# Tuning a minibinder against a DUF2996 domain

The target is a DUF2996 domain-containing protein from Anthocerotibacteraceae.

Target sequence: MTAERPPKKVAPVVNLPEFLSSDLGPALTNAMQGAGARDLQLSLGNDNLKAEWDLGREDYTFILYFDEETVEGRKTLVSSRQGKGEISEMFMPPERGFVKVDSATMVELLMLKFTTTLSWLTKPVVAVKGTP

The starting design is a helical minibinder of 64 residues: SRLDELEERLEELRSDPNGDVEDAREVFEELEEMVIRGDYEDQNYVNWLYVAAKQLLEELEAKQ

Backbone model:
Amino acid sequence: MTAERPPKKVAPVVNLPEFLSSDLGPALTNAMQGAGARDLQLSLGNDNLKAEWDLGREDYTFILYFDEETVEGRKTLVSSRQGKGEISEMFMPPERGFVKVDSATMVELLMLKFTTTLSWLTKPVVAVKGTP
Amino acid sequence: SRLDELEERLEELRSDPNGDVEDAREVFEELEEMVIRGDYEDQNYVNWLYVAAKQLLEELEAKQ
């Protein structure tokens, strides 16, 4: 039996599909294109975001599920390459007070996953200072 | 575990209005090394804590 924490009482005004289309999707598109995502296609569902890139070659794919249909909730990542080796894993726990969960955080974690942990994207070449 | 200890330190630092930037930097640097190694059983959670530490460190540095 697990001690149950009450859910965060903030009543989010954020509509998840709107967050995906207006915030996360554009931010992720920009980041992935900067990391060399060829033929990038983003698809938005009611509770998920799917990315496919390098089509016809590696056919990289991931789907980020918002398990509780909320921005702050648990997220599951399903990823595969060339339609093989599908991996389903918990990607982010529900929001806790010490980590802010917003589109910038999600983009940073996704990019870290695919540029560093998996090497399916290349890290962008950046001068010592940030450049556009 | 070490990861649990690092998480606890981050929670304490974020809850402390006088959180020490150097303590946050130590946590961040250890997590950065763990991200670079990339061979932990729960690598997604390592990466999550790394981003959390980075956010905290940036916030503390901005206050200086």
């Amino acid at each position: 039996m697990t001690a149950e924490r009450p859910p965060k009482k903030v009543a989010p005004v954020v509509n998840l599909p709107e967050f995906l289309s207006s915030d996360l999707g554009p931010a992720l598109t920009n980041a992935m294109q900067g990391a060399g995502a060829r033929d990038l296609q983003l698809s938005l569902g009611n509770d998920n975001l799917k990315a496919e890139w390098d089509l016809g070659r590696e056919d990289y794919t991931f789907i980020l599920y918002f398990d509780e249909e909320t921005v702050e909730g648990r997220k599951t990542l399903v990823s595969s390459r060339q339609g093989k080796g599908e991996i389903s894993e918990m990607f982010m726990p529900p929001e806790r007070g010490f980590v802010k969960v917003d589109s910038a955080t999600m983009v940073e974690l996704l990019m870290l996953k695919f540029t560093t942990t998996l090497s399916w994207l290349t890290k962008p070449v950046v001068a010592v200072k940030g450049t556009p | 575990s070490r990861l649990d200890e690092l998480e606890e330190r981050l929670e304490e630092l974020r809850s402390d209005p006088n959180g020490d930037v150097e303590d946050a930097r130590e946590v961040f640097e250890e997590l950065e090394e763990m991200v670079i190694r990339g061979d932990y059983e729960d690598q997604n959670y390592v990466n999550w804590l790394y981003v959390a530490a980075k956010q905290l460190l940036e916030e503390l540095e901005a206050k200086q």

The site runs from the target's strand residue E89, through a stretch of loop and short helix containing M92, R96, F98 and V99, to a helix face spanning T105 to T117. All structures and outcomes here are computed predictions of the interface, not measurements. Each trial mutates the binder and is compared with the baseline, the best design so far.

## 1. E7H and Y45R

Problem: What do E7H in the binder's first helix and Y45R in its third do?

Solution: Predicted affinity holds about level, and the baseline stays. E7 forms a salt bridge with target R96 and rests against F98, while H7 only grazes F98. Neither residue at 45 makes steady contact. The bridge may be dispensable, or new binder hydrogen bonds to target T116 and T117 may offset it.

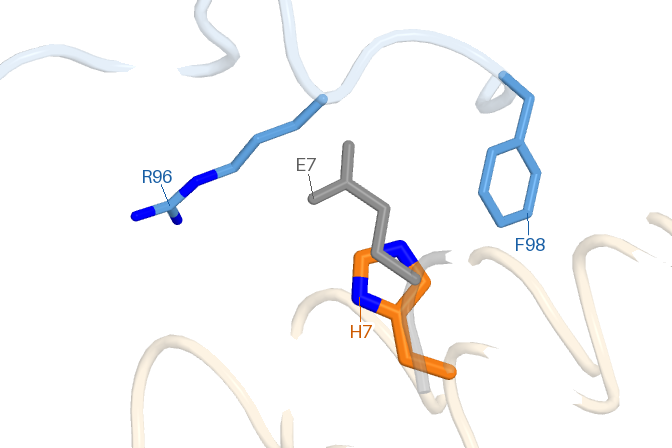
E7H near R96 and F98, with the old side chain in gray, the new one in orange and target residues in blue. In every panel, a dashed line is a polar contact in that particular model; the description keeps to bonds found in a majority of the models.

## 2. N44Y and N47M

Problem: How does the third helix respond to the larger side chains of N44Y and N47M?

Solution: The pair scores far below the baseline. N44 hydrogen-bonds to target E89, K113 and the M90 backbone; tyrosine keeps only the K113 bond. M47 lies against target L112 and K113 but loses asparagine's bond to T117. This patch seems to prefer compact polar groups.

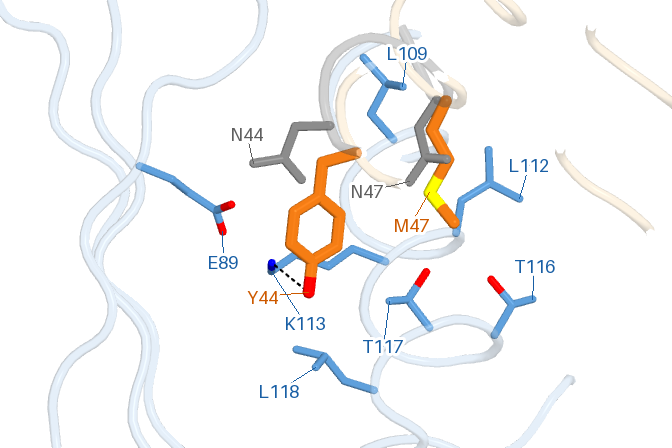
N44Y and N47M beside target E89, L112, K113 and T117.

## 3. E7L and Q55E

Problem: What happens when E7L removes one negative charge and Q55E adds another?

Solution: The change is computed to be unfavorable. L7 still touches target F98 but cannot pair with R96, a loss tolerated in trial 1. That casts suspicion on E55, which keeps glutamine's hydrogen bond to target T105, loses the one to the K100 backbone and sits near the like-charged E108.

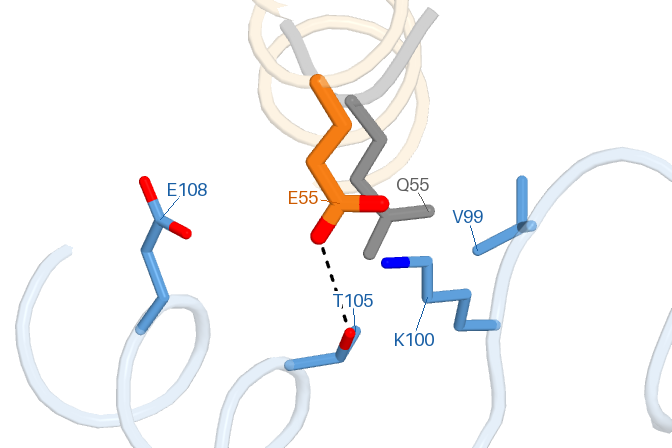
Q55E among target K100, T105 and E108.

## 4. E12A and W48Y

Problem: What comes of E12A in the first helix and the ring swap W48Y in the third?

Solution: Predicted affinity rises, and both mutations enter the baseline. W48 lies against target M92, P93, V99 and L109. Y48 instead meets R96, F98 and V99 and hydrogen-bonds to the F98 backbone. Position 12 has no steady target contact before or after, so tyrosine's mix of packing and polar anchoring is the likelier cause.

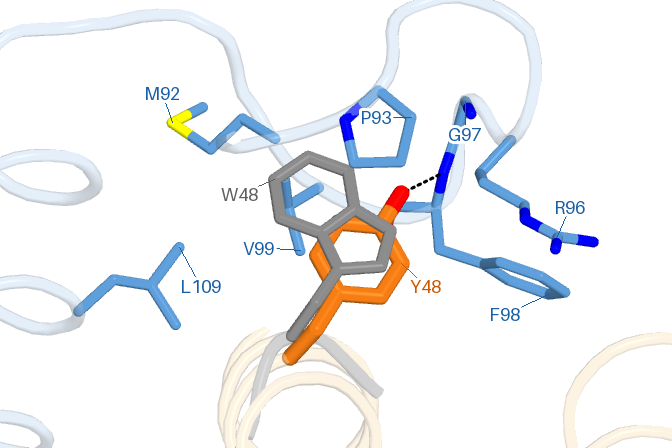
W48Y with target M92, P93, R96, F98, V99 and L109.

## 5. Y45S and V51T

Problem: Do the small hydroxyl side chains of Y45S and V51T matter?

Solution: The variant scores level with the baseline and is not kept. Y45 now leans on target R96, and serine trades that for a hydrogen bond. Threonine, shaped much like valine, preserves the packing of position 51 against target V99, E108 and L109.

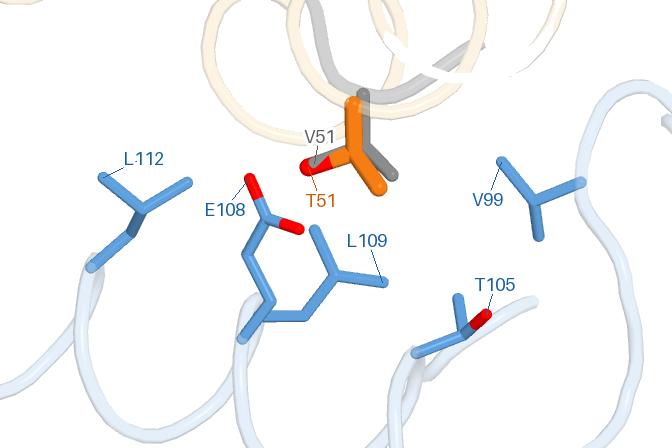
V51T facing target V99, E108 and L109.

## 6. E11A and G38N

Problem: What follows from E11A in the first helix and G38N in the loop before the third?

Solution: The pair is computed to be favorable and joins the baseline. A11 touches target F98, as glutamate did. G38 has no steady contact, whereas N38 hydrogen-bonds to the backbone of target T116 and T117 and rests on T117. An amide suits the exposed backbone at a helix end, which plausibly explains the gain.

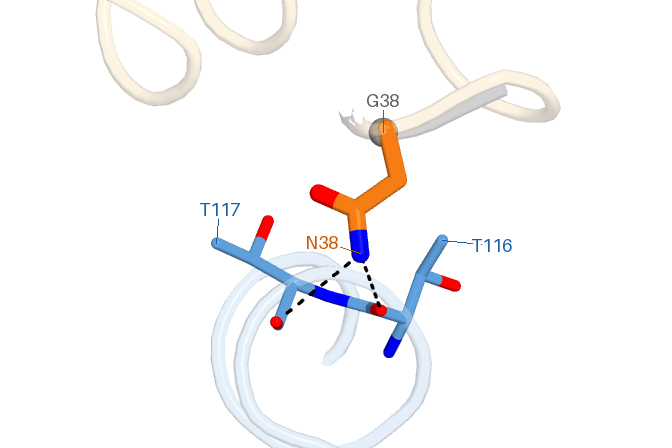
G38N beside target T116 and T117.

## 7. Y45K and N47Q

Problem: How do the lysine of Y45K and the longer amide of N47Q fare?

Solution: Predicted affinity barely moves, so neither is carried forward. Q47 keeps asparagine's contact with target L112 and its bond to T117, adding one to T116. K45 presses against target R96, which tyrosine only brushes in this baseline, but brings two positive charges together. The effects may cancel.

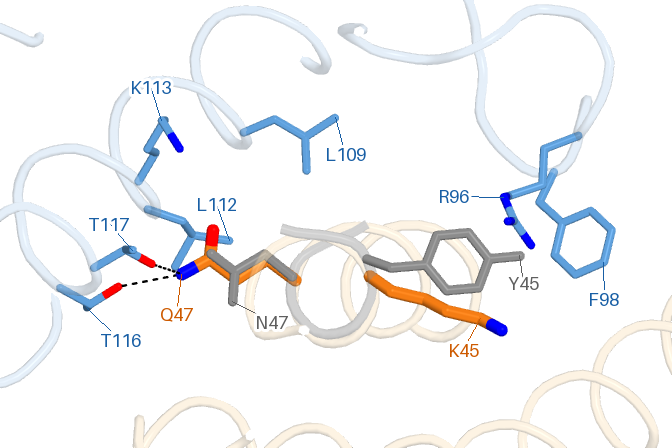
N47Q and Y45K with target R96, L112, T116 and T117.

## 8. Y48M and E59D

Problem: What is the effect of Y48M and E59D, both in the third helix?

Solution: This variant scores below the baseline. Methionine keeps tyrosine's contacts with target R96 and V99 and reaches L109, but loses M92, F98 and the backbone hydrogen bond. Position 59 only skims target K100 either way, so the missing phenol ring is the more plausible cause.

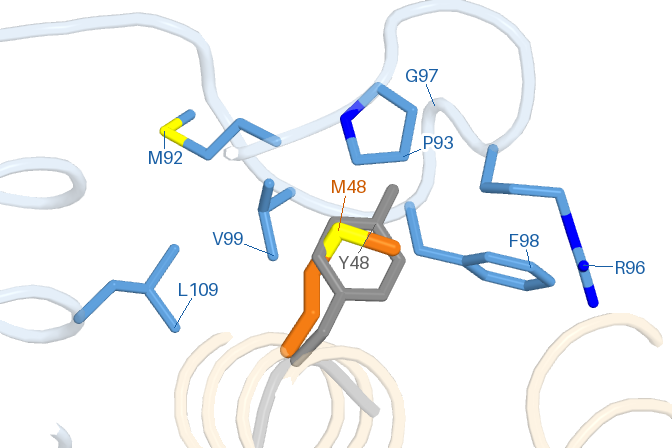
Y48M among target M92, R96, F98, V99 and L109.

## 9. L10V and Y48F

Problem: What if L10V shortens a first-helix side chain and Y48F removes a hydroxyl?

Solution: Predicted affinity falls. F48 keeps tyrosine's packing partners and adds target P93 and L109, yet cannot bond to the F98 backbone. V10 gives up a faint touch on F98, and binder R14 loses a bond to the target's G97 backbone. Alongside trial 8, this suggests that greasy contact does not replace the hydroxyl.

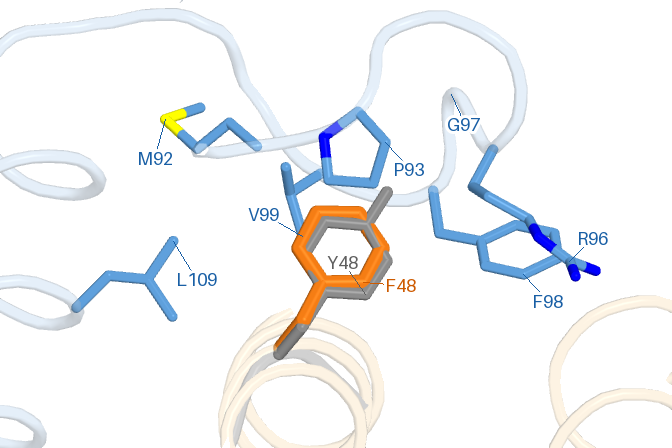
Y48F against target M92, P93, R96, F98, V99 and L109.

## 10. N38Q and E59N

Problem: Does lengthening the loop amide with N38Q, together with E59N, change anything?

Solution: The pair is computed to be roughly neutral, and the baseline stands. Q38 replaces asparagine's backbone bonds with packing on target T116 and T117 and a hydrogen bond to T117, so either amide seems workable. N59 loses a marginal contact with target K100.

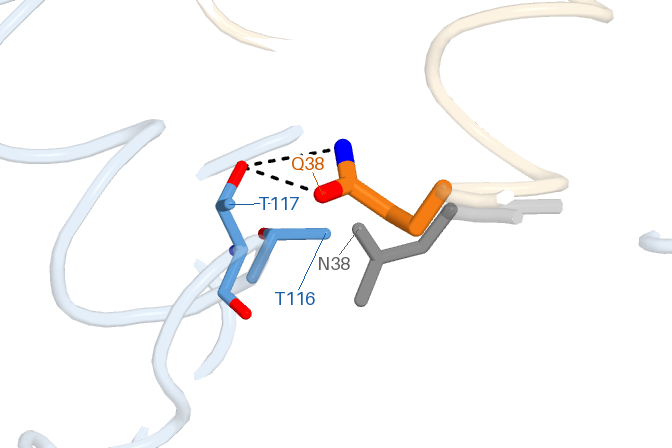
N38Q next to target T116 and T117.

## 11. E7Q and N44D

Problem: What happens when E7Q takes a charge from the first helix and N44D puts one on the third?

Solution: The design scores above the baseline and replaces it. N44 hydrogen-bonds to target E89 and K113; D44 forms a salt bridge with K113 and bonds to T117, apparently outweighing its closeness to the negative E89. Q7 loses glutamate's bridge to target R96 and its packing on F98, but binder D42 now pairs with R96. Binder N47 and Y48 also gain bonds, to target T116 and the G97 backbone respectively, so the benefit may be shared.

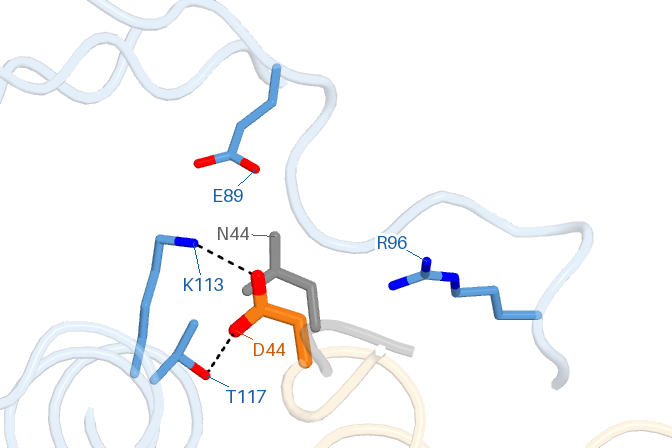
N44D with target E89, R96, K113 and T117.

## 12. R14Q and Q55N

Problem: How do two shorter side chains, from R14Q and Q55N, perform?

Solution: Predicted affinity falls sharply. In the first helix, Q14 stays against target F98, like arginine, and adds a bond to its backbone. N55 keeps the bond to the target's K100 backbone but no longer reaches T105 or V99. Glutamine's length probably matters at 55, though R14Q may contribute.

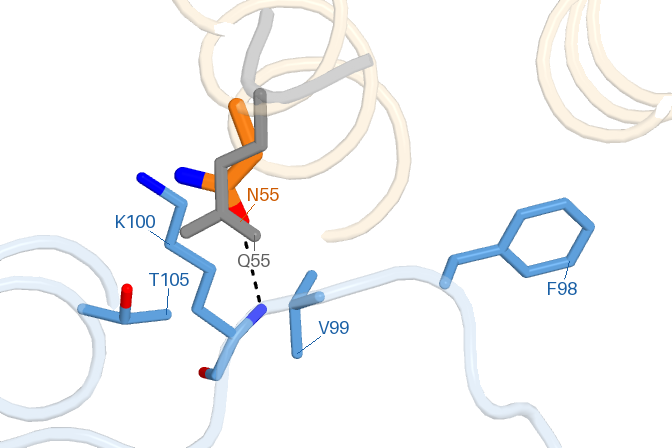
Q55N near target V99, K100 and T105.

## 13. N38Q and Y48E

Problem: What results from combining N38Q with an acidic side chain, Y48E?

Solution: The combination is computed to be strongly unfavorable. E48 gains a salt bridge to target R96 and touches F98, but abandons M92, V99, L109 and the G97 backbone bond. Q38 makes the same contacts as in the neutral trial 10. The likely problem is a charge in a largely hydrophobic pocket.

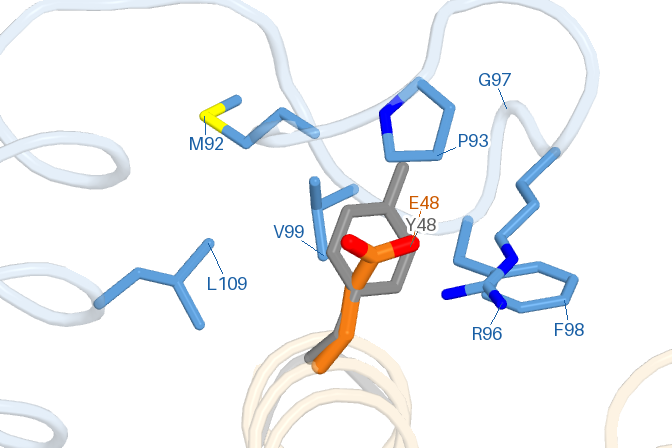
Y48E among target M92, R96, G97, F98, V99 and L109.

## 14. Q43L and N47T

Problem: How do Q43L and N47T, early in the third helix, affect the design?

Solution: Together they score below the baseline. Position 43 barely meets target T116 and T117 either way. T47 keeps the contact with target L112 but loses asparagine's bond to T116, perhaps for lack of reach. Binder N38 also lets go of T116, and D42 of R96.

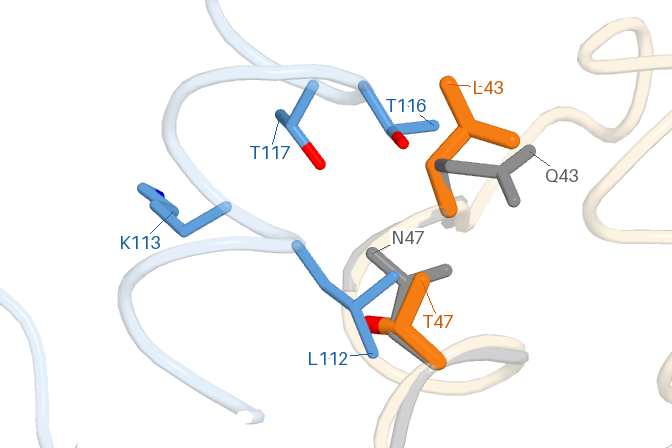
N47T and Q43L with target L112, T116 and T117.

## 15. N38S and N47M

Problem: What do a smaller loop residue, N38S, and a nonpolar N47M do together?

Solution: Predicted affinity drops steeply. S38 hardly reaches target T116, and M47 lies on L112 and K113 without a hydrogen bond, so both asparagines' bonds to T116 disappear. N47M also appears in the large loss of trial 2, which implicates it without isolating it.

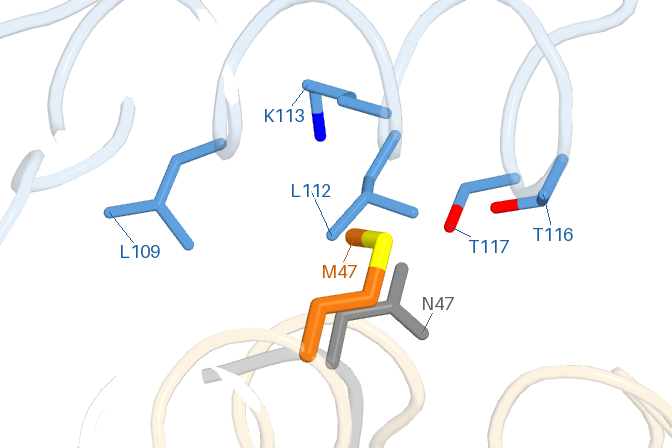
N47M beside target L112, K113 and T116.

## 16. R14Q and Q55Y

Problem: What happens when R14Q is paired with an aromatic ring, Q55Y?

Solution: The pair lands far below the baseline. Q14 keeps arginine's packing on target F98. Y55 rests on target T105 and bonds to E108, but forfeits glutamine's bonds to T105 and the K100 backbone. That lost bridge may explain the result, although R14Q is common to this trial and trial 12 and could be costly itself.

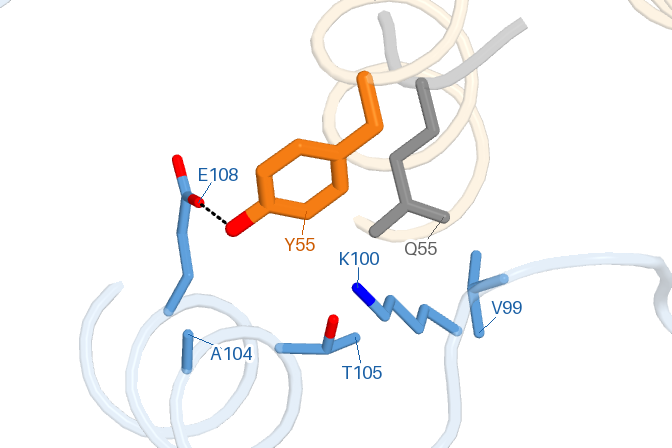
Q55Y with target K100, T105 and E108.

## 17. D42Y and D44W

Problem: What comes of swapping two aspartates for aromatics with D42Y and D44W?

Solution: The swap is computed to be unfavorable. In the loop, Y42 loses the salt bridge to target R96 and finds no steady partner. W44 settles against target E89, M90 and P93, giving up the K113 bridge and T117 bond. The new packing seems not to repay the lost charge pairs.

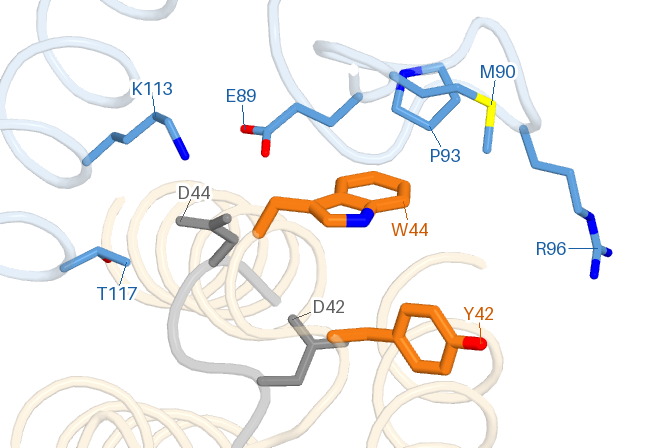
D44W and D42Y with target E89, M90, P93, R96, K113 and T117.

## What this target wants

The best design comes from trial 11 and carries E7Q, E11A, E12A, G38N, N44D and W48Y. It scores far above the start, and its interface is predicted with confidence.

Final sequence: SRLDELQERLAALRSDPNGDVEDAREVFEELEEMVIRNDYEDQDYVNYLYVAAKQLLEELEAKQ

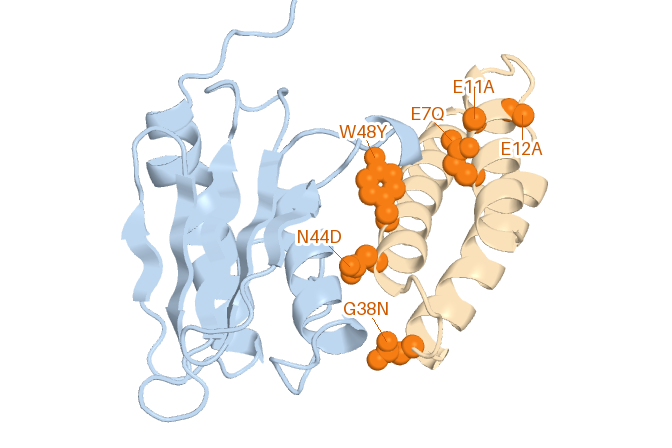
The final complex, with the target in pale blue, the binder in pale orange and the mutated side chains as orange spheres.

Mutations came in pairs, so individual preferences are inferences. The predictions favor a binder whose third helix combines packing with well-placed polar groups. At 48 they favor tyrosine, with its ring against target M92, R96, V99 and L109 and a hydrogen bond to the loop backbone. Binder Y50 and V51 cover target L112 and L109, while K54 pairs with E108. At 55, glutamine spans the target's K100 backbone and T105.

Near target T116 and T117, the predictions favor amides at binder positions 38 and 47, either asparagine or glutamine. Aspartates at 42 and 44 suit target R96 and K113. Binder R14, against target F98, is best retained, since both designs replacing it fare badly. Position 45 tolerates varied side chains.

The changes to avoid, by these predictions, are bulky aromatics at 42, 44 or 55, methionine or threonine at 47, a shorter or acidic residue at 55, and replacements for Y48 that give up its ring or its backbone hydrogen bond.